# Reading a nanobody interface with an ArsR-type protein

The starting design is a 119-residue nanobody that sits against its target using all three CDR loops and part of its framework. That target is an HTH arsR-type domain-containing protein from the Terrabacteria group, possibly just one domain of it.

Target sequence: MTTAVELPLRERGVCCAPRLRLPAEKVDELSSVLKALADPTRLQMAVILRDAKEPVCICDLTGSFDLSQPTVSHHMAKLREAGLIESQKHGIWTLYSLRRDLSPATRRVLGALG

Starting design: EVQLVESGGGLVQAGGSLRLFCAASGFFFFFSRFAWLRQAPGKRREWVALIGMIGGTIYAKSVKDRFTISRDNAKNTVSLQMNSLKPEDTAIYFCAKINFFKGKMDESWGQGTQVTVSS

Computed backbone of the complex, before any changes:
């Protein structure tokens, strides 16, 4: 074997190792969003809020999903913790809507839901 | 014209029960949301119970499990069944139609019915 030493190519073989593709803060954001949406009920609620022309009343969510008030509030808290929604309180009335300041990446995730 | 007329109020002993009714006219009842509110002397008006278009309900913590709001779409009435009444439930009770328009809540009120709970 002559310049199988050209096996310097062997040292070049390290060139194809995978590298991280997303900044850490974007990974944290998208992971939080995806975790919040990884529930059938919350996914449906998020799509309703995405498509709503007006803020959505908690009373209609309890009705539409046949869920108790605490259960709906729990799901909404999960969406809020992920930075997806905001709420307006008027005593026991609560209105929910998507946040207006969602990142482009988060908006693309919501758009892919159907 | 929107009209909401409450009835069924009266004097009742503590521990007793009372059923309030709200007759509604002048709008599409089926597509409306309704609430009961109350105002005790010298106090702010407070939300008691809400019912959505398809029957979802919300209650104030102070009345949960004692009061039941319901709606009868055939008779255009909203009801409030009040059980285990306490003196602190004494108030004028109002029926309200609640609308949401362009992100704002809009309310129409009845004239109210007095509920008095004696100790």
């Amino acid at each position: 074997m002559t310049t199988a030493v050209e096996l310097p190519l062997r040292e070049r073989g390290v060139c194809c190792a995978p590298r991280l593709r997303l900044p850490a803060e974007k990974v944290d954001e998208l992971s939080s969003v995806l975790k919040a949406l990884a529930d059938p009920t919350r996914l449906q609620m998020a799509v309703i809020l995405r498509d709503a022309k007006e803020p959505v009343c908690i009373c209609d969510l309890t009705g539409s999903f046949d869920l108790s008030q605490p259960t709906v509030s729990h799901h909404m808290a999960k969406l809020r913790e992920a930075g997806l929604i905001e709420s307006q309180k008027h005593g026991i009335w609560t209105l929910y809507s998507l946040r207006r300041d969602l990142s482009p990446a988060t908006r693309r995730v919501l758009g892919a839901l159907g | 014209e929107v009209q909401l007329v409450e009835s069924g109020g009266g004097l009742v002993q503590a521990g007793g029960s009372l059923r309030l009714f709200c007759a509604a006219s002048g709008f599409f009842f089926f597509f409306s949301r309704f609430a009961w509110l109350r105002q005790a002397p010298g106090k702010r008006r407070e939300w008691v119970a809400l019912i959505g278009m398809i029957g979802g309900t919300i209650y104030a913590k102070s009345v949960k499990d004692r009061f039941t709001i319901s709606r009868d779409n055939a008779k255009n009435t909203v009801s409030l069944q009040m059980n285990s009444l306490k003196p602190e439930d004494t108030a004028i009770y109002f029926c309200a139609k609640i609308n949401f328009f362009k992100g704002k809540m809009d309310e129409s009120w009845g004239q109210g019915t007095q509920v008095t709970v004696s100790s």

Residues are numbered sequentially along each chain, not by an antibody scheme. Every structure here is a computational prediction, and every outcome is computed from its interface rather than measured.

The binder gathers Arg33, Trp47, Leu50, Ile98, Phe100 and Met105 around target Trp93. Target Asp60 forms a salt bridge with binder Arg33 and a hydrogen bond with the backbone of binder Met53. Binder Ile58 rests against target Cys59, Gln69, Ile92 and the target's own Ile58.

## L50V

What happens when binder Leu50, in CDR2, shrinks to valine?

Result: Predicted binding is about the same, and leucine stays. Valine keeps the contact with target Trp93 but no longer reaches target Ile92, which suggests that this second contact is dispensable.

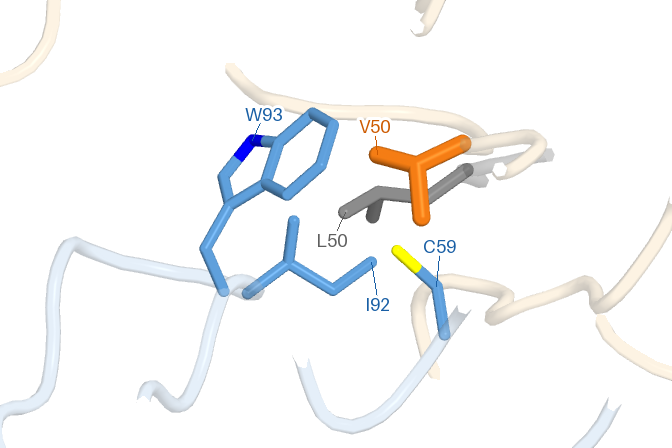
L50V beside target Cys59, Ile92 and Trp93, with the old side chain gray, the new one orange and target residues blue. These views use one predicted model apiece and draw its polar contacts as dashes; the discussion ignores those that don't recur across predictions.

## K102G

Does it matter if binder Lys102, in CDR3, loses its side chain?

Result: This candidate is a better predicted binder and becomes the working design. Lysine only grazes target Glu54, and glycine makes no lasting contact. Elsewhere, binder Arg33 gains target Cys59, while binder Phe100 trades target Trp93 for Glu54, among other exchanges. Glycine's flexibility may let the loop settle differently.

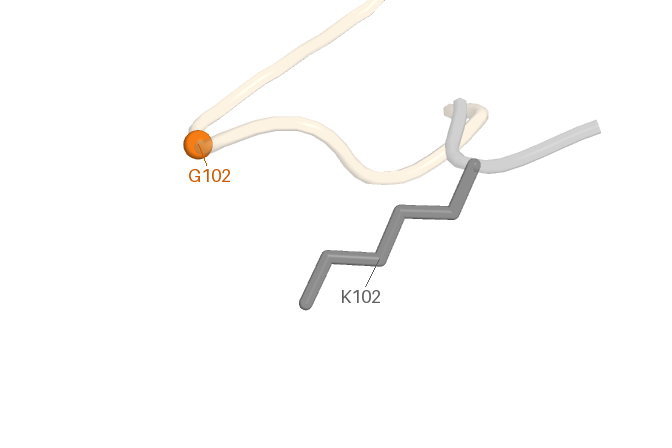
K102G, with the old binder laid onto the new pose and no target residue near enough to draw.

## I58N

How does polar asparagine fare in place of binder Ile58, in CDR2?

Result: The modelled interface deteriorates. Asparagine forms a hydrogen bond to the backbone of target Ile92 but gives up packing against target Ile58, Cys59 and Gln69. The bond apparently cannot repay that loss.

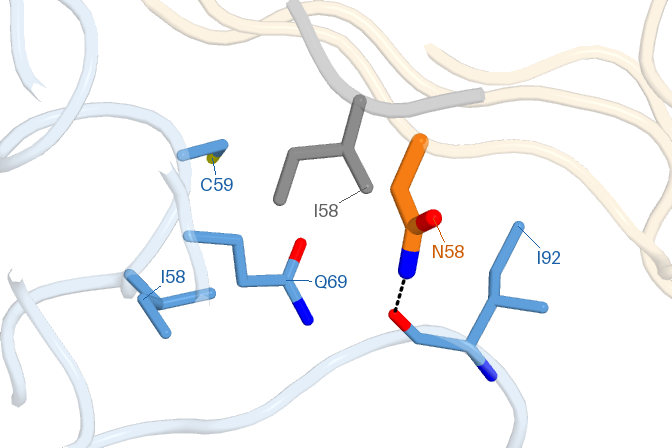
I58N among target Ile58, Cys59, Gln69 and Ile92.

## R33W

What if tryptophan replaces binder Arg33, in CDR1?

Result: We expect a weaker binder. In the working design, arginine forms salt bridges with target Glu54 and Asp60. Tryptophan hydrogen-bonds to Asp60 and touches target Cys57, Trp93 and Leu95, but it is uncharged. This acidic patch probably prefers a positive partner.

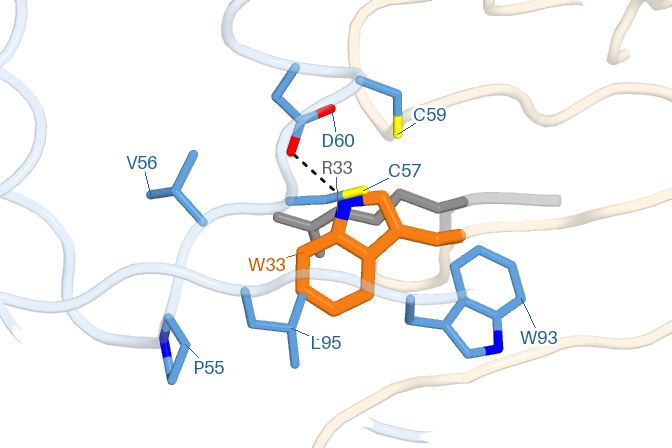
R33W with target residues including Cys57, Asp60, Trp93 and Leu95.

## L50Y

Back at binder position 50, what does tyrosine do?

Result: It makes a far poorer predicted binder. Leucine lies against target Trp93, whereas this candidate cannot be placed reliably on the target. Since valine is tolerated, the ring may simply be too large.

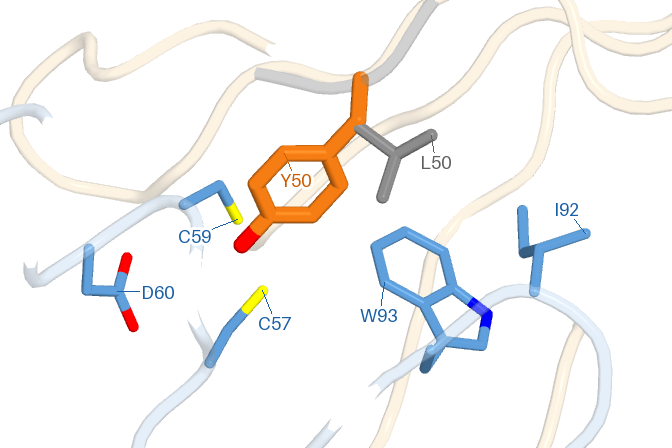
L50Y laid onto the earlier design's pose, near target Cys59, Asp60, Ile92 and Trp93.

## L50F

And phenylalanine, the same ring without the hydroxyl?

Result: Predicted binding again falls sharply, and no dependable arrangement emerges. The hydroxyl is therefore unlikely to be the main problem. Together, the mutations at this position suggest room for a modest aliphatic side chain beside target Trp93, but not for a ring.

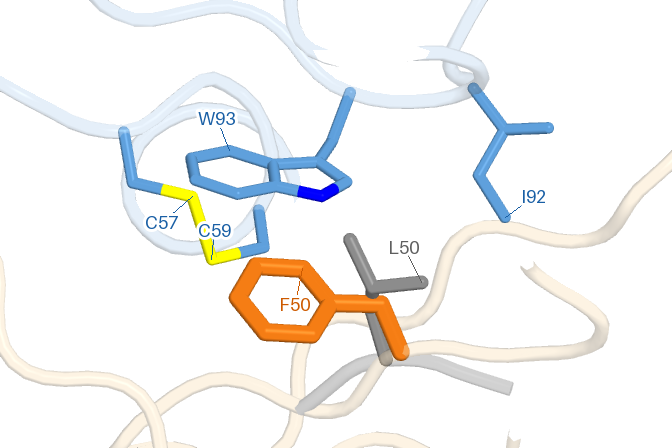
L50F near target Cys57, Cys59, Ile92 and Trp93.

## G56W

What follows when binder Gly56, in CDR2, becomes tryptophan?

Result: The candidate is expected to be a much weaker binder, with no trustworthy placement. Glycine just brushes target Cys59, Thr62 and Gly63. Such light contact can look like an empty pocket, but it may mean that the backbone passes too close to admit a side chain.

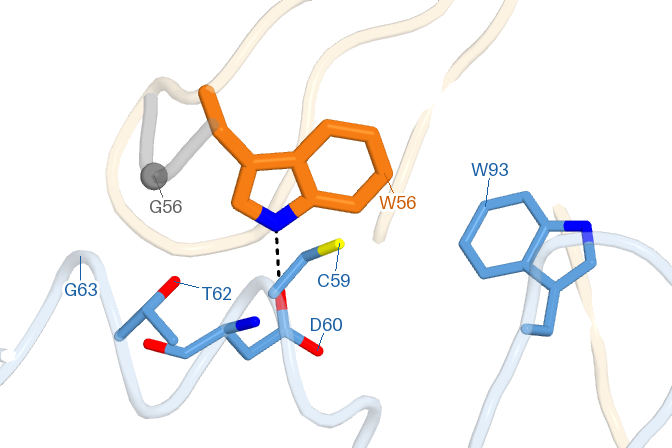
G56W with target Cys59, Asp60, Thr62, Gly63 and Trp93.

## F100Y

What does adding a hydroxyl to binder Phe100, in CDR3, change?

Result: The modelled interface holds about level, so phenylalanine stays. Tyrosine keeps target Pro55 and Leu95, loses Glu54 and hydrogen-bonds to Gln88. Meanwhile, binder Glu107 loses its hydrogen bond to target Trp93, so gains and losses may cancel.

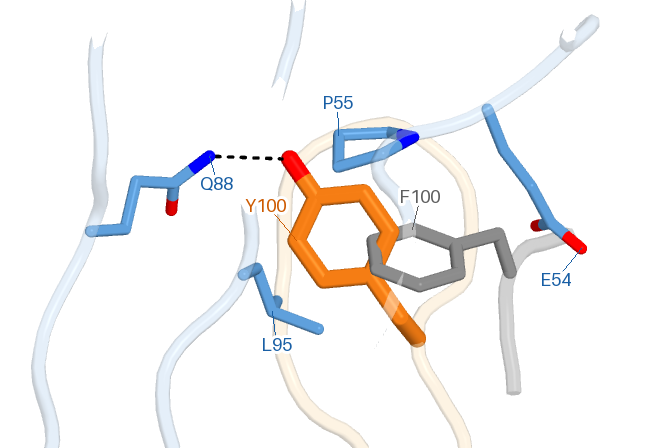
F100Y beside target Glu54, Pro55, Gln88 and Leu95.

## I98L

Does swapping binder Ile98, in CDR3, for its isomer leucine make a difference?

Result: This is a poorer predicted binder. Leucine retains target Trp93 and adds Leu95, but binder Phe100 loses that same Leu95, and binder Arg33 loses target Cys59. The different branching may unsettle neighbouring side chains.

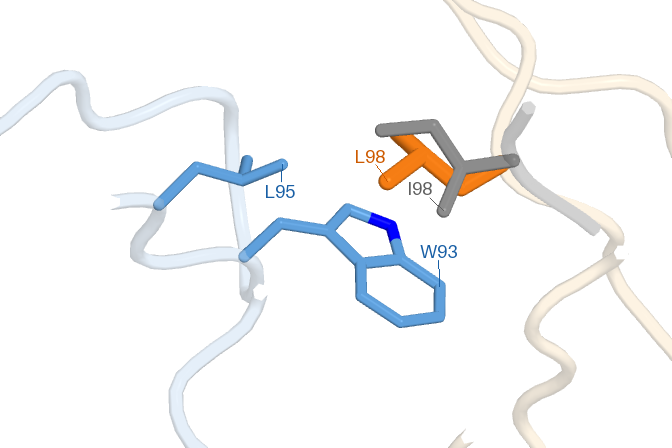
I98L next to target Trp93 and Leu95.

## G52F

How does the design respond to phenylalanine at binder Gly52, in CDR2?

Result: The modelled interface deteriorates severely, leaving the binder's position uncertain. Glycine skims target Cys59 and Asp60, right beside binder Met53 and its backbone hydrogen bond. A ring plausibly blocks that close approach.

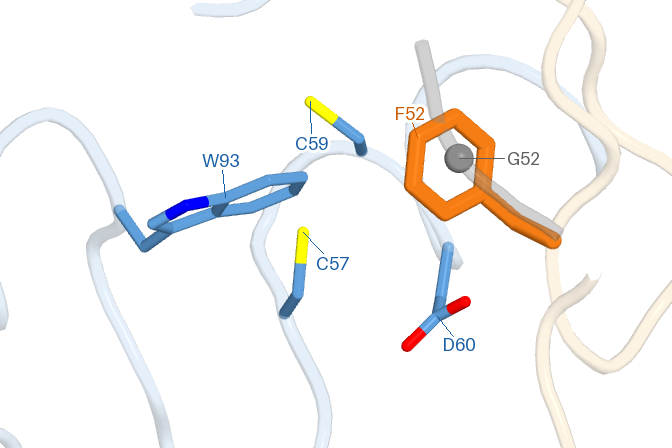
G52F near target Cys57, Cys59, Asp60 and Trp93.

## I98W

What about tryptophan at binder position 98?

Result: Binding is predicted to weaken. Isoleucine touches target Trp93, and tryptophan also reaches target Cys57 and Leu95, but binder Arg33 loses its contact with Cys57. As with leucine, the extra reach seems to come at a neighbour's expense.

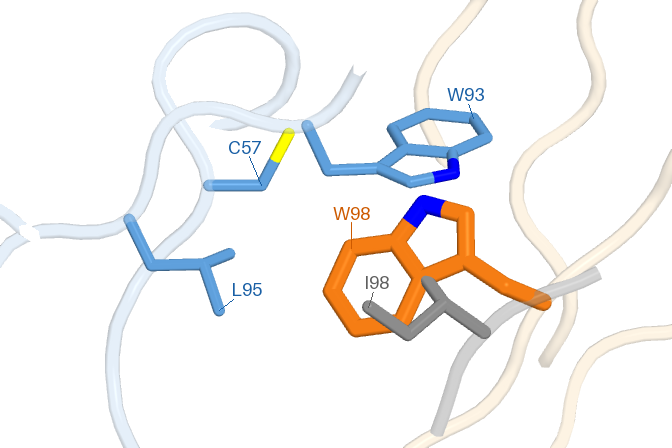
I98W with target Cys57, Trp93 and Leu95.

## I58T

How does threonine, branched like isoleucine, serve at binder position 58?

Result: The candidate is a far poorer predicted binder, with no reliable pose to inspect. Threonine is smaller and more polar, so it probably cannot reproduce isoleucine's packing against target Ile58, Cys59 and Gln69.

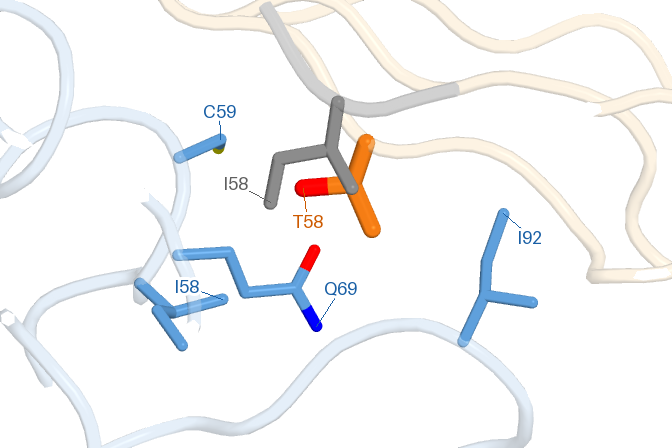
I58T among target Ile58, Cys59, Gln69 and Ile92.

## G52L

What if binder Gly52 becomes leucine?

Result: A much weaker binder is expected, and the complex finds no convincing arrangement. Aliphatic and aromatic replacements both fare badly, suggesting that there is little space beside target Cys59 and Asp60, or that the loop needs glycine's backbone freedom.

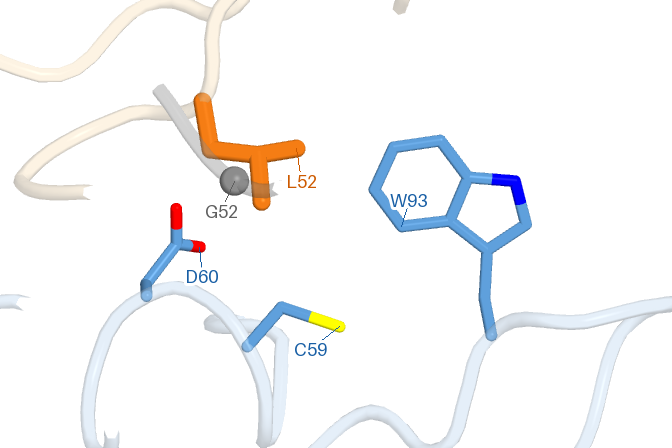
G52L beside target Cys59, Asp60 and Trp93.

## G56D

What does the short, acidic aspartate do at binder Gly56?

Result: The modelled interface deteriorates greatly, and the pose is too uncertain to explain why. Charge could contribute, but neutral tryptophan also fares badly here. Crowding near target Cys59, Thr62 and Gly63, or a need for glycine in the loop, would account for both.

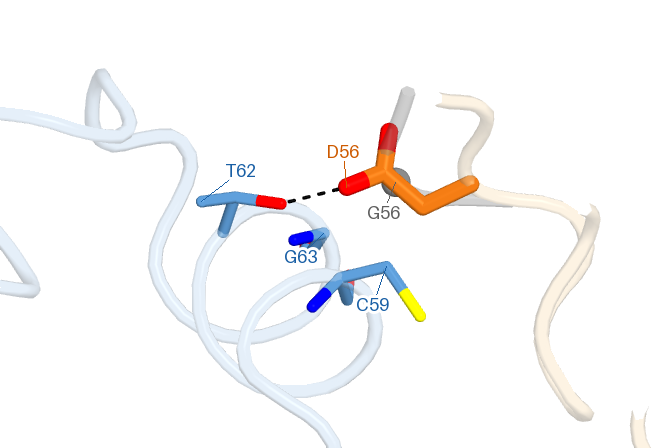
G56D near target Cys59, Thr62 and Gly63.

## F100I

What happens when binder Phe100 exchanges its ring for isoleucine?

Result: This candidate is a far better predicted binder and becomes the working design, retaining K102G. Isoleucine keeps target Leu95 while releasing Glu54 and Pro55, and the pose shifts. Binder Trp47, Leu50 and Ile58 gain target Trp93, Cys59 and Ile92, respectively, although some other contacts with Trp93 and Ile92 disappear. The benefit probably comes from reseating the whole binder.

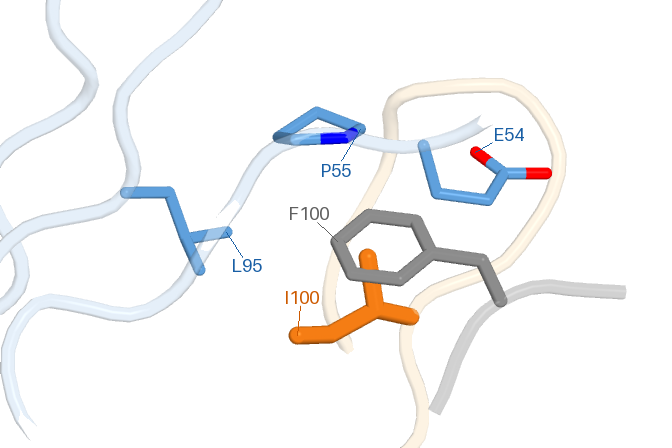
F100I beside target Glu54, Pro55 and Leu95.

## I58N with Ile100 in place

In this shifted pose, how does asparagine fare at binder position 58?

Result: Predicted binding weakens greatly, so isoleucine stays. Asparagine hydrogen-bonds to target Gln69 and the Ile92 backbone, but loses packing with target Ile58, Cys59 and Ile92. Once more, polar bonds seem a poor substitute for nonpolar contact here.

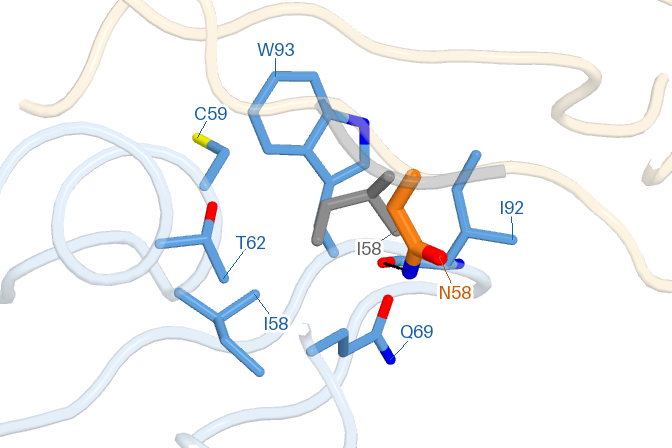
I58N with target residues including Ile58, Cys59, Gln69 and Ile92.

## The design with K102G and F100I

The best design carries K102G and F100I. It is a far better predicted binder than the start, though its modelled interface is only moderately confident.

Final sequence: EVQLVESGGGLVQAGGSLRLFCAASGFFFFFSRFAWLRQAPGKRREWVALIGMIGGTIYAKSVKDRFTISRDNAKNTVSLQMNSLKPEDTAIYFCAKINIFGGKMDESWGQGTQVTVSS

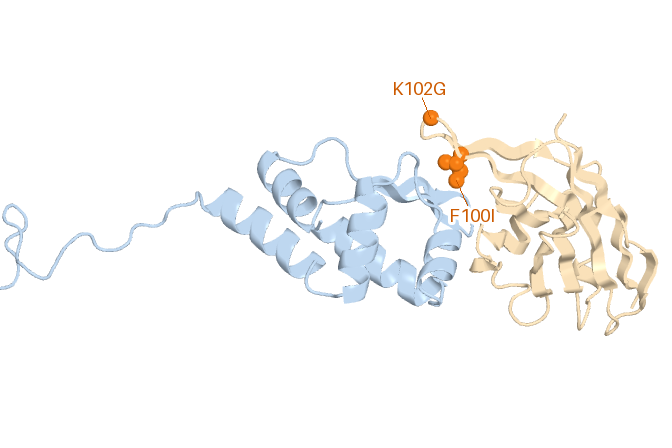
The final complex, with the target pale blue, the binder pale orange and side chains that differ from the start as orange spheres.

So what does this target want? The predictions favor a nonpolar surround for target Trp93, supplied by binder Trp47, Leu50, Ile98 and Met105. They also favor positive Arg33 on the binder opposite target Asp60, and hydrophobic binder Ile58 against the patch around target Cys59 and Ile92.

In CDR3, they prefer isoleucine to an aromatic ring at position 100, and glycine to lysine at 102. In the final pose, the backbones of binder Gly102 and Gly103 hydrogen-bond to target Glu54.

On the binder, the predictions argue against replacing Gly52 or Gly56, putting rings at 50, making 58 polar, or exchanging Ile98 for leucine or tryptophan. Here they reward the fit of the whole interface more than extra contacts from one side chain.